# Side-chain changes in an antibody Fv against an HxlR-type protein

A helical tryptophan, flanked by arginines and a glutamate, marked the site on the target, an HTH hxlR-type domain-containing protein from Pseudomonadota. All structures and binding outcomes described here were computed, and none was measured.

Target sequence: MILLDSLGKRWTLRIMWELRNGPFTFRALQESCDMLSPTTLNARLGDLKALGIIEHQSAGYQLSAKGLELAKVMTSLTDWANKEISPRAKS

Starting Fv: VH: QVQLVQSGAEVKKPGSSVKVSCKASGGSIELQLLSWVRQAPGQGLEYLGYIILDTGWTNYNEKFKGRVTITADKSTSTAYMELSSLRSEDTAVYYCARHHRHTLSARPNVYVWGQGTMVTVSS VL: DVVMTQSPLSLPVTLGQPASISCRSSQSLVMLDGKNYLNWFQQRPGQSPRRLIYKGSTRDSGVPDRFSGSGSGTDFTLKISRVEAEDVGVYYCMQFVFAPITFGQGTKLEIK

The predicted pose of the binder on its target:
Amino acid sequence: MILLDSLGKRWTLRIMWELRNGPFTFRALQESCDMLSPTTLNARLGDLKALGIIEHQSAGYQLSAKGLELAKVMTSLTDWANKEISPRAKS
Amino acid sequence: QVQLVQSGAEVKKPGSSVKVSCKASGGSIELQLLSWVRQAPGQGLEYLGYIILDTGWTNYNEKFKGRVTITADKSTSTAYMELSSLRSEDTAVYYCARHHRHTLSARPNVYVWGQGTMVTVSS
Amino acid sequence: DVVMTQSPLSLPVTLGQPASISCRSSQSLVMLDGKNYLNWFQQRPGQSPRRLIYKGSTRDSGVPDRFSGSGSGTDFTLKISRVEAEDVGVYYCMQFVFAPITFGQGTKLEIK
């Protein structure tokens, strides 16, 4: 329930995805997300930290072990969506 | 335009260590990774590890964990890969490669390789 | 680790004819933008590798349009529409969707 509300917010999945291969500083993550506003980015990072999906350490934000598992689950969901509901997949 | 220049060829004895350097000729380190990949004679490409240049954070191939150390010196724009406890099967060309870490941005995606460093391990 | 499997491993081709190289991944390489983050590299004899294709189908700068990438999910193809002499070398698929970086075994393209 709280997970669905957090994951449904804009940029949340993208932030999680960008963090899959190592930490990002706030500025680097903002740039990786097409210069997302500091206010929005901070809110999304706060939500992800509260859920235990990310951690903030000296090298920046990174996925927790739980967060990395979730990111892999999201890959499977994305693949299903591209096969089953994407208009371009029918061609 | 980033160019990567690696240190020269080395001949080493089993049990020793080698440290290969990779110097970049310009370019921002922001959102950049530097990877080390090797290629034994007649063989394919094998990943050793990477370093996130702006943070110093590293990821290593488990096969080499404990024997490989990757570092970077921002002041000289040079990264290093050190491989210890050398064996004859470590004989290979060692490459550095530098590339962007972001995947969903519209920014240009650049991927550059160094010229390679031959390391020969023989008694 | 994501395993990358190429076929064929050896590919003799007549000059001017098409060539096709397959790569299969053990996990989906699709990302949130619906693109498959599969890379193709070319290594000419005696040279460092050079990237040809990224994000499944995007040609890197300076890569001739006779090279194309396609595929989805776990099955990918690199095609050369008309093989030229300078295309001789080894071709690798590679993924960096999840660490560690993994490569296919390589496909050696030769002119017969």

Numbering is sequential along each chain, and residues named without a chain belong to the target. Initially, light-chain loops surrounded that tryptophan, Trp17, while the heavy chain lay mainly along the stretch from Asn21 to Glu31. Each step was compared with the reference, the best design up to that point.

## Step 1: heavy-chain T55A/H102Q, light-chain M31T/F96I

Heavy-chain T55A/H102Q with light-chain M31T/F96I was predicted to impair binding. The variant could not be placed reliably on the target, so the cause remained unclear. The replaced residues had contacted Ala59, Trp17, Arg20 and Asn21, and marginally Glu18.

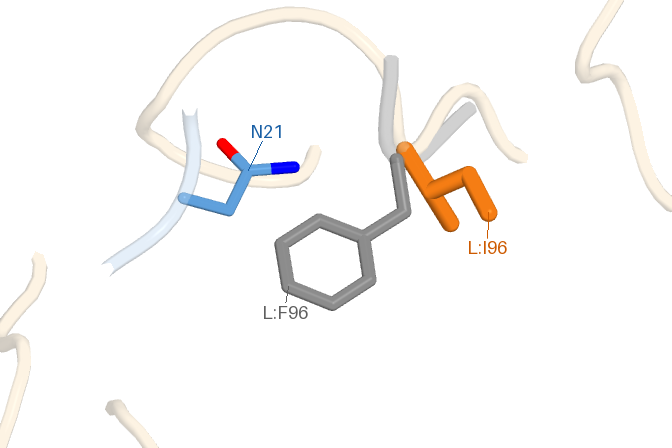
Light-chain F96I beside Asn21, with the variant overlaid on the earlier pose, the old side chain gray, the new one orange and the target blue. In every panel, a dashed line is a polar contact in that particular model; the text counts only contacts that most of the models share.

## Step 2: light-chain V30N/L32F/V97I

Light-chain V30N/L32F/V97I was predicted to bind better and became the reference. Light-chain Asn30 exchanged packing on Thr78 for a hydrogen bond to Asn82, a plausible gain between two amides. Light-chain Phe32 kept Leu13 but left Trp17, and light-chain Ile97 preserved the valine's contacts. No single change could be credited.

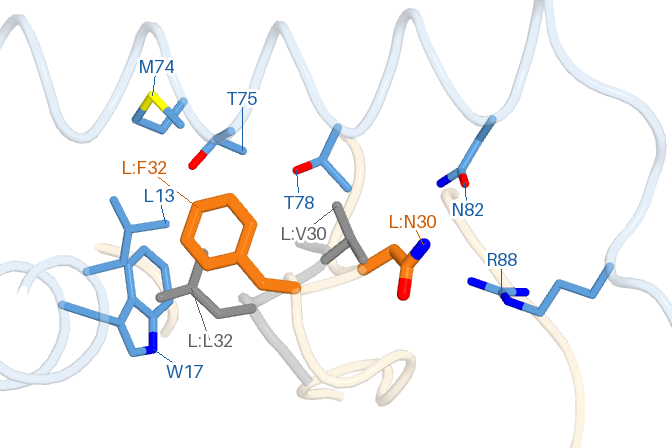
Light-chain V30N/L32F near Leu13, Trp17, Thr78 and Asn82.

## Step 3: heavy-chain L31I/Y50W, light-chain F96Y

With heavy-chain L31I/Y50W and light-chain F96Y, the Fv was predicted to bind far worse. Heavy-chain Ile31 kept Ala28 but lost Phe24 and Glu31. Heavy-chain Trp50 rested on Asn21 without the tyrosine's hydrogen bond, and light-chain positions 96 and 99 lost their backbone bonds to the Arg20–Asn21 segment. The larger rings may have crowded this turn.

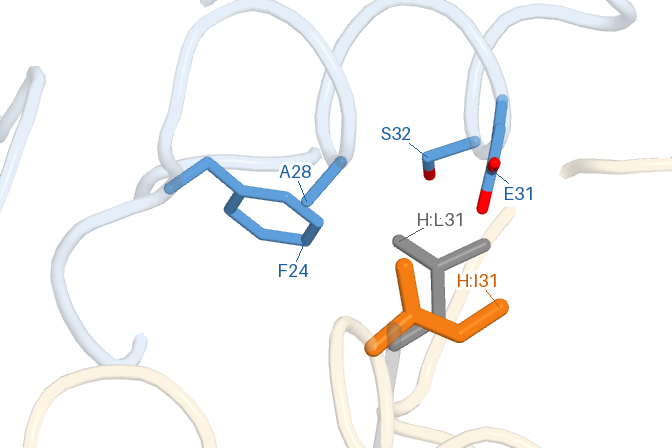
Heavy-chain L31I with Phe24, Ala28, Glu31 and Ser32.

## Step 4: light-chain N30V/T58I/F98M

Light-chain N30V/T58I/F98M was predicted to bind worse. Light-chain Phe98 had nestled among Trp17, Arg20, Leu68, Ala71 and Lys72, whereas methionine reached only Arg20, suggesting that a flat ring filled this pocket better. Light-chain position 30 also lost its hydrogen bond, while position 58 stayed off the interface.

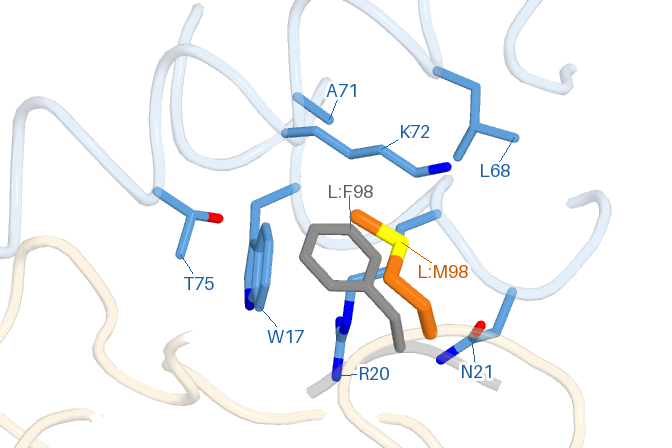
Light-chain F98M among Trp17, Arg20, Leu68, Ala71 and Lys72.

## Step 5: heavy-chain H102S

Heavy-chain H102S was predicted to improve binding and was carried forward. Histidine had only leaned on Ser32, but serine hydrogen-bonded to both Ser32 and Glu18. Heavy-chain Thr103 gained a bond to Glu18, and heavy-chain Ser105 paired with the Ser32 backbone. Trp17 lost heavy-chain Leu104 but gained light-chain Tyr37. The small polar side chain probably let CDR-H3 settle closer.

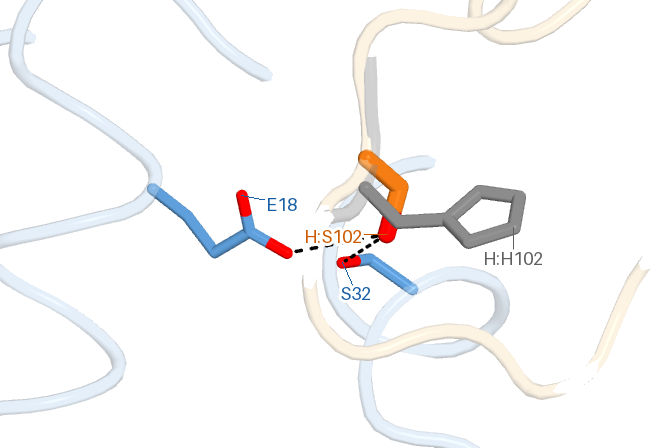
Heavy-chain H102S with Glu18 and Ser32.

## Step 6: heavy-chain S102T, light-chain S28D/F32L/F98Y

Combining heavy-chain S102T with light-chain S28D/F32L/F98Y was predicted to impair binding severely. Heavy-chain Thr102 made neither of the serine's hydrogen bonds, and the next two residues lost theirs to Glu18, perhaps displaced by the extra methyl. Light-chain Asp28 formed a salt bridge with Lys83 but set a negative charge beside Asp79, formerly a hydrogen-bond partner. Light-chain Tyr98 traded Ala71 packing for a bond to Thr75, and light-chain Leu32 kept the existing contacts.

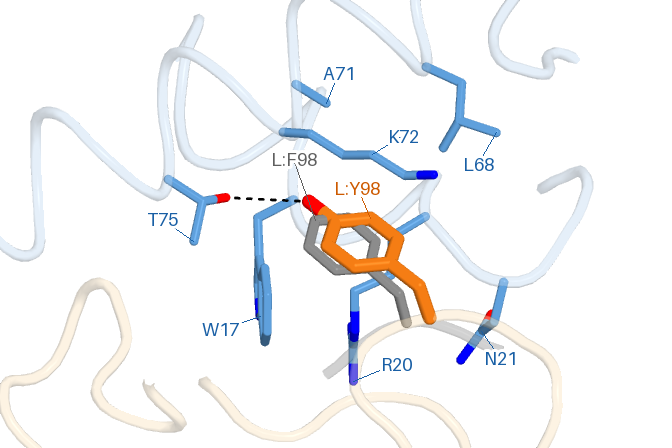
Light-chain F98Y near Arg20, Leu68, Ala71, Lys72 and Thr75.

## Step 7: heavy-chain I52R, light-chain F98W/A99V

The variant carrying heavy-chain I52R and light-chain F98W/A99V was predicted to bind much worse. Light-chain Trp98 reached Thr75 but lost Leu68, Ala71 and Lys72, as though too large for the pocket. Heavy-chain Arg52 bonded to the Asn21 and Pro23 backbone, and light-chain Val99 added packing on Asn21. However, the hydrogen bonds from heavy-chain Arg101 to Gly22 and heavy-chain Ser102 to Ser32 disappeared.

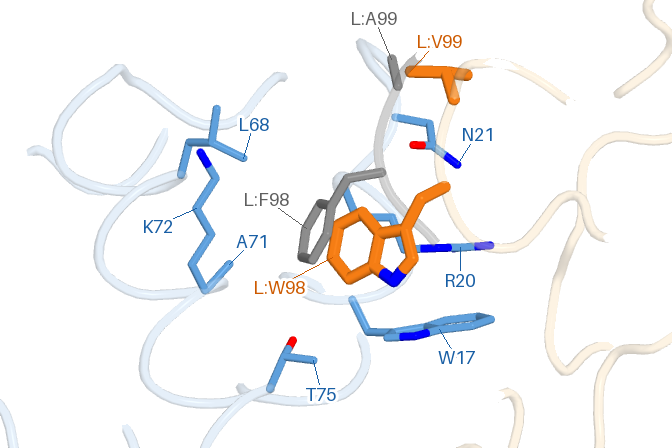
Light-chain F98W/A99V with Arg20, Asn21, Leu68, Ala71, Lys72 and Thr75.

## Step 8: heavy-chain E30I/A106R, light-chain G34L

Heavy-chain E30I/A106R with light-chain G34L was predicted to bind better, and all three changes were kept. Heavy-chain Glu30 had faced the like charge of Glu31, whereas isoleucine packed against Arg27, Ala28 and Glu31. Heavy-chain Arg106 newly reached Met35 and formed a salt bridge with Asp34. Either change could have suited this acidic stretch. Light-chain Leu34 made no stable contact.

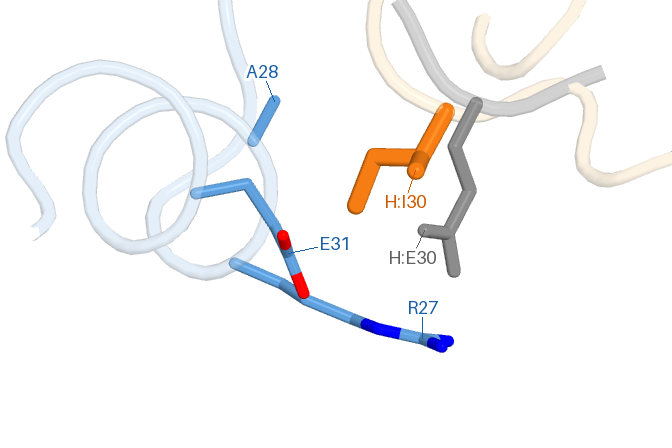
Heavy-chain E30I beside Arg27, Ala28 and Glu31.

## Step 9: heavy-chain L104P, light-chain D33I/A99G

Together, heavy-chain L104P and light-chain D33I/A99G were predicted to impair binding. Heavy-chain Leu104 had lain against Trp11, Arg14 and Glu18, with a backbone hydrogen bond to the last. Proline, which lacks an amide hydrogen, kept none of this. Light-chain Gly99 lost the backbone bond to Asn21, light-chain Ile33 made no lasting contact, and heavy-chain Ile30 came away from its helix.

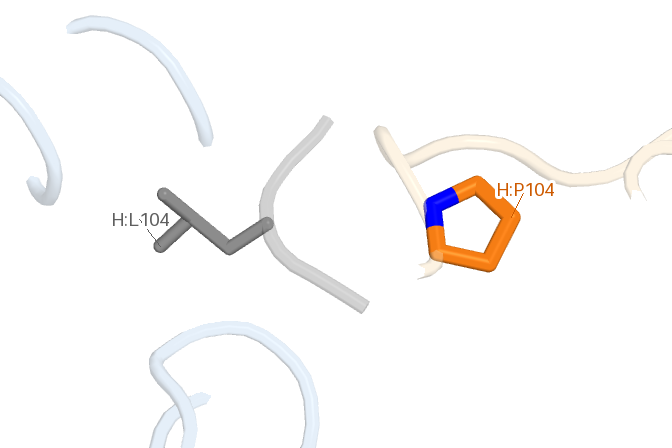
Heavy-chain L104P, with the old binder overlaid on the new pose and no target residue near enough to draw.

## Step 10: heavy-chain T55S, light-chain N30V/F32L/Y37D

Heavy-chain T55S with light-chain N30V/F32L/Y37D was predicted to improve binding, giving a new reference. Light-chain Asp37 gave up the tyrosine's contacts with Trp17 for a salt bridge with Arg20. Light-chain Val30 packed on Thr78 and Asn82 and made a backbone bond to Thr78, while light-chain Ser72 took over the hydrogen bond to Asn82. Light-chain Leu32 met Leu13, Trp17 and Met74, and heavy-chain Ser55 stayed on Ala59. The new charge pair may have helped, but it was not tested alone.

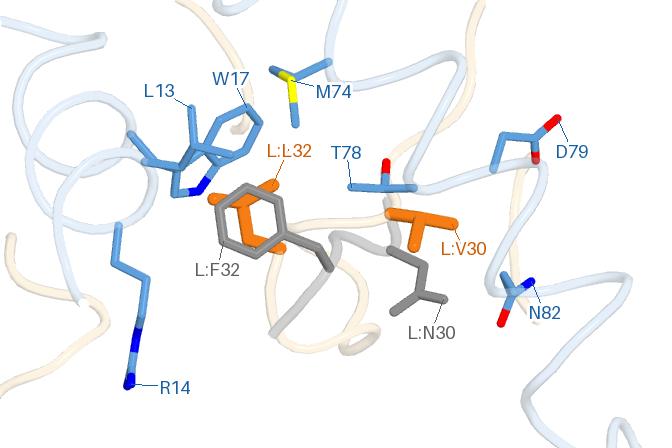
Light-chain N30V/F32L near Leu13, Trp17, Met74, Thr78 and Asn82.

## Step 11: heavy-chain I30K

Heavy-chain I30K was predicted to bind worse. Lysine formed a salt bridge with Glu31 but surrendered the packing on Arg27, Ala28 and Glu31. CDR-H3 also exchanged backbone bonds to Glu18 and Ser32 for contacts with Arg14, Trp17 and Arg20. Nonpolar packing on this helix apparently mattered more than a complementary charge.

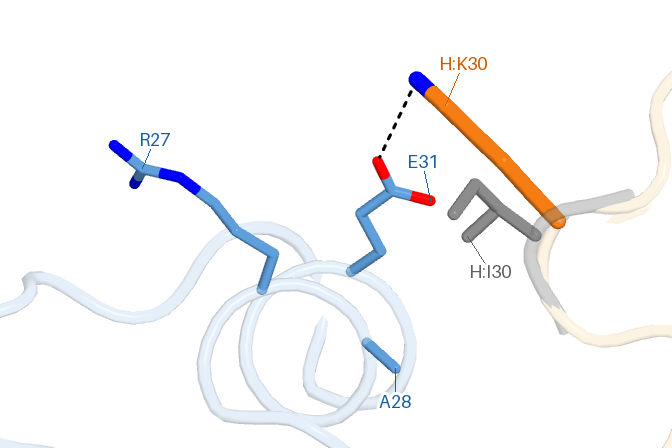
Heavy-chain I30K beside Arg27, Ala28 and Glu31.

## Step 12: heavy-chain L104R, light-chain M31F/F98Q

Introducing heavy-chain L104R and light-chain M31F/F98Q was predicted to impair binding greatly. Heavy-chain Arg104 lost Trp11 and Glu18 and put a positive charge against Arg14, while polar light-chain Gln98 all but vacated the phenylalanine's pocket. Both plausibly contributed. Light-chain Phe31 retained Trp17 and added Met74.

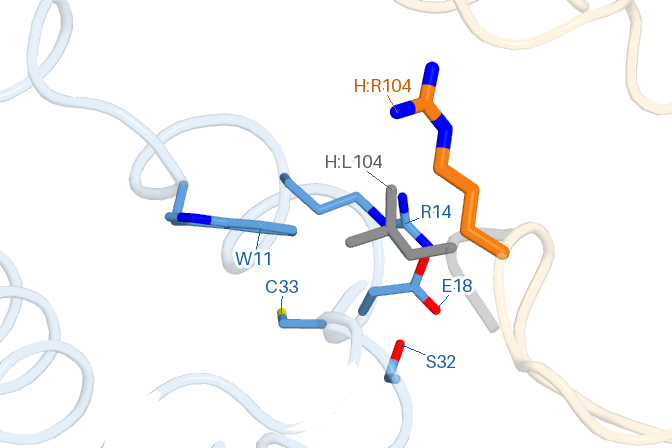
Heavy-chain L104R with Trp11, Arg14 and Glu18.

## Step 13: heavy-chain R101L/R106P/R107K

The heavy-chain R101L/R106P/R107K variant was predicted to bind worse. Heavy-chain Leu101 still touched Phe24 but had no side-chain donors for the Gly22 and Pro23 backbone. The salt bridges to Asp34 and Glu31 both vanished, although heavy-chain Lys107 remained positive, which suggested that arginine's reach or shape mattered as well as its charge.

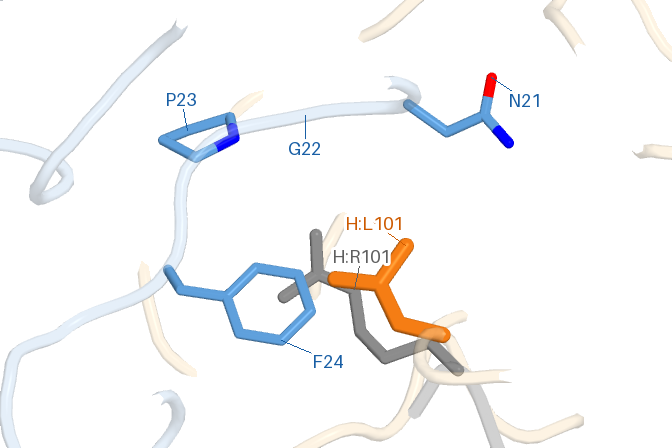
Heavy-chain R101L along Asn21, Gly22, Pro23 and Phe24.

## Step 14: heavy-chain I30G, light-chain L34I/I97F

Heavy-chain I30G with light-chain L34I/I97F was predicted to impair binding. Lacking a side chain, heavy-chain Gly30 merely grazed Glu31. Light-chain Phe97 gained Thr75 but lost its backbone bond to Asn21. Light-chain Ile34 moved from Ala81 to Trp17 as light-chain Leu32 left it, so the new contacts seemed to come at the expense of old ones.

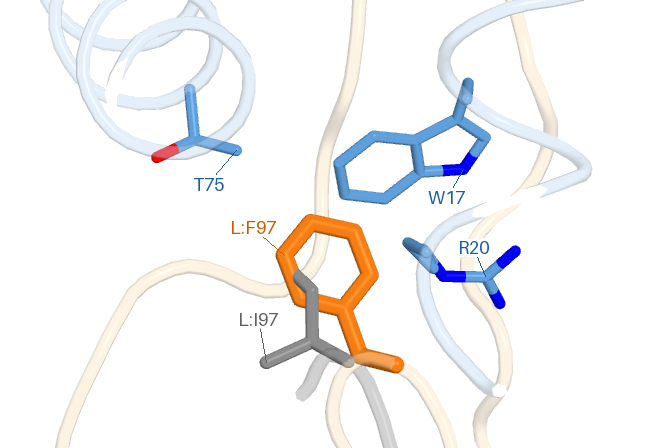
Light-chain I97F with Trp17, Arg20 and Thr75.

## Step 15: heavy-chain I30Q/I52L, light-chain F98N

With heavy-chain I30Q/I52L and light-chain F98N, the Fv was predicted to bind far worse. Heavy-chain Gln30 and light-chain Asn98 scarcely reached the target, and CDR-H3 lost hydrogen bonds to Glu18. Heavy-chain Leu52 kept Gly22 and Pro23, so replacing two well-packed nonpolar groups with amides was the likelier cause.

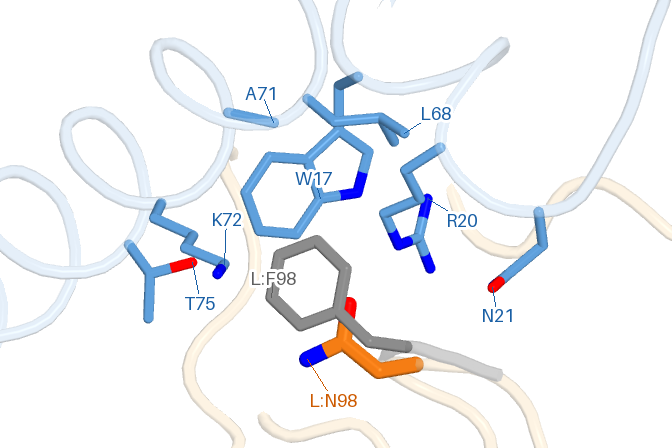
Light-chain F98N near Trp17, Arg20, Asn21, Leu68 and Lys72.

## Step 16: heavy-chain W57Q/R107Y, light-chain L34Q

Heavy-chain W57Q/R107Y with light-chain L34Q was predicted to impair binding sharply. Heavy-chain Gln57 kept Pro23 and Ala59 but no longer covered Gly22, and neutral heavy-chain Tyr107 could not form the Glu31 salt bridge. Hydrogen bonds to Glu18, Ser32 and Thr78 were lost elsewhere. These losses apparently outweighed a new bond from light-chain Gln34 to Asn82.

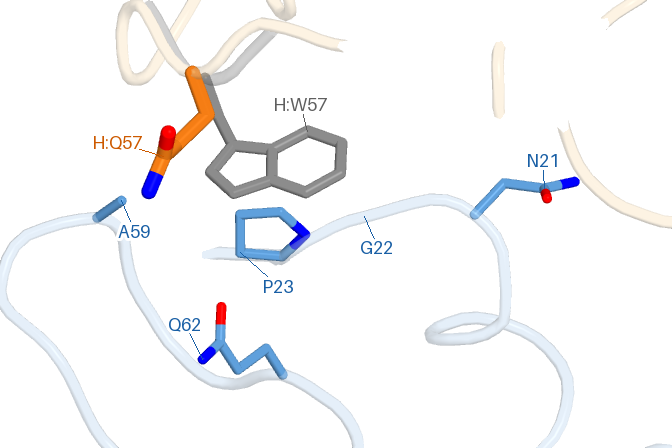
Heavy-chain W57Q near Gly22, Pro23 and Ala59.

## The resulting design

The step 10 design was the best overall and was predicted to bind far better than the start. It carried heavy-chain E30I/T55S/H102S/A106R and light-chain G34L/Y37D/V97I, with light-chain positions 30 and 32 back at their starting residues.

Final Fv: VH: QVQLVQSGAEVKKPGSSVKVSCKASGGSIILQLLSWVRQAPGQGLEYLGYIILDSGWTNYNEKFKGRVTITADKSTSTAYMELSSLRSEDTAVYYCARHHRSTLSRRPNVYVWGQGTMVTVSS VL: DVVMTQSPLSLPVTLGQPASISCRSSQSLVMLDLKNDLNWFQQRPGQSPRRLIYKGSTRDSGVPDRFSGSGSGTDFTLKISRVEAEDVGVYYCMQFIFAPITFGQGTKLEIK

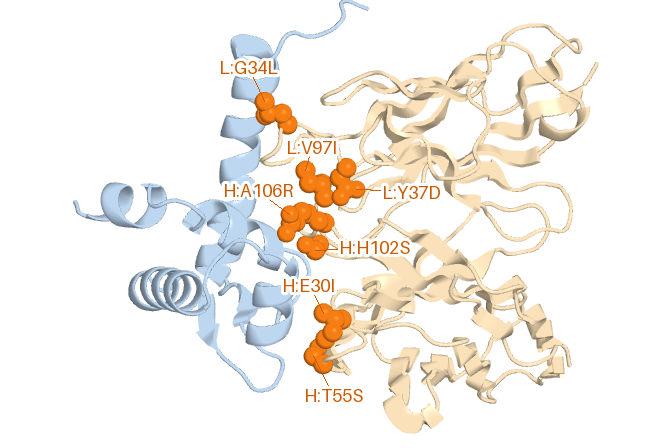
The final complex, with the target pale blue, the binder pale orange and side chains that differ from the start as orange spheres.

## What the predictions favored

On the light chain, the predictions favored nonpolar residues at positions 31, 32 and 97 around Trp17, and phenylalanine at 98 between Arg20 and the Leu68–Thr75 helix. Every variant replacing that phenylalanine fared worse, though each carried other changes. The preferred design also paired light-chain Asp37 with Arg20 and light-chain Ser28 with Asp79, and kept the CDR-L3 backbone bonded to Arg20 and Asn21.

On the heavy chain, single changes supported serine over histidine at 102, bridging Glu18 and Ser32, and isoleucine over lysine at 30. Combined changes pointed less firmly to leucines at 31 and 104, tyrosine at 50 and tryptophan at 57 over the Asn21–Pro23 turn, and arginines at 101, 106 and 107 for the target's backbone carbonyls and acids.

The predictions disfavored variants that placed like charges beside Arg14, Glu31 or Asp79, put polar residues at packing positions, or introduced proline into CDR-H3. Added contacts did not generally compensate for disturbing the hydrogen bonds around Glu18, Asn21 and Ser32.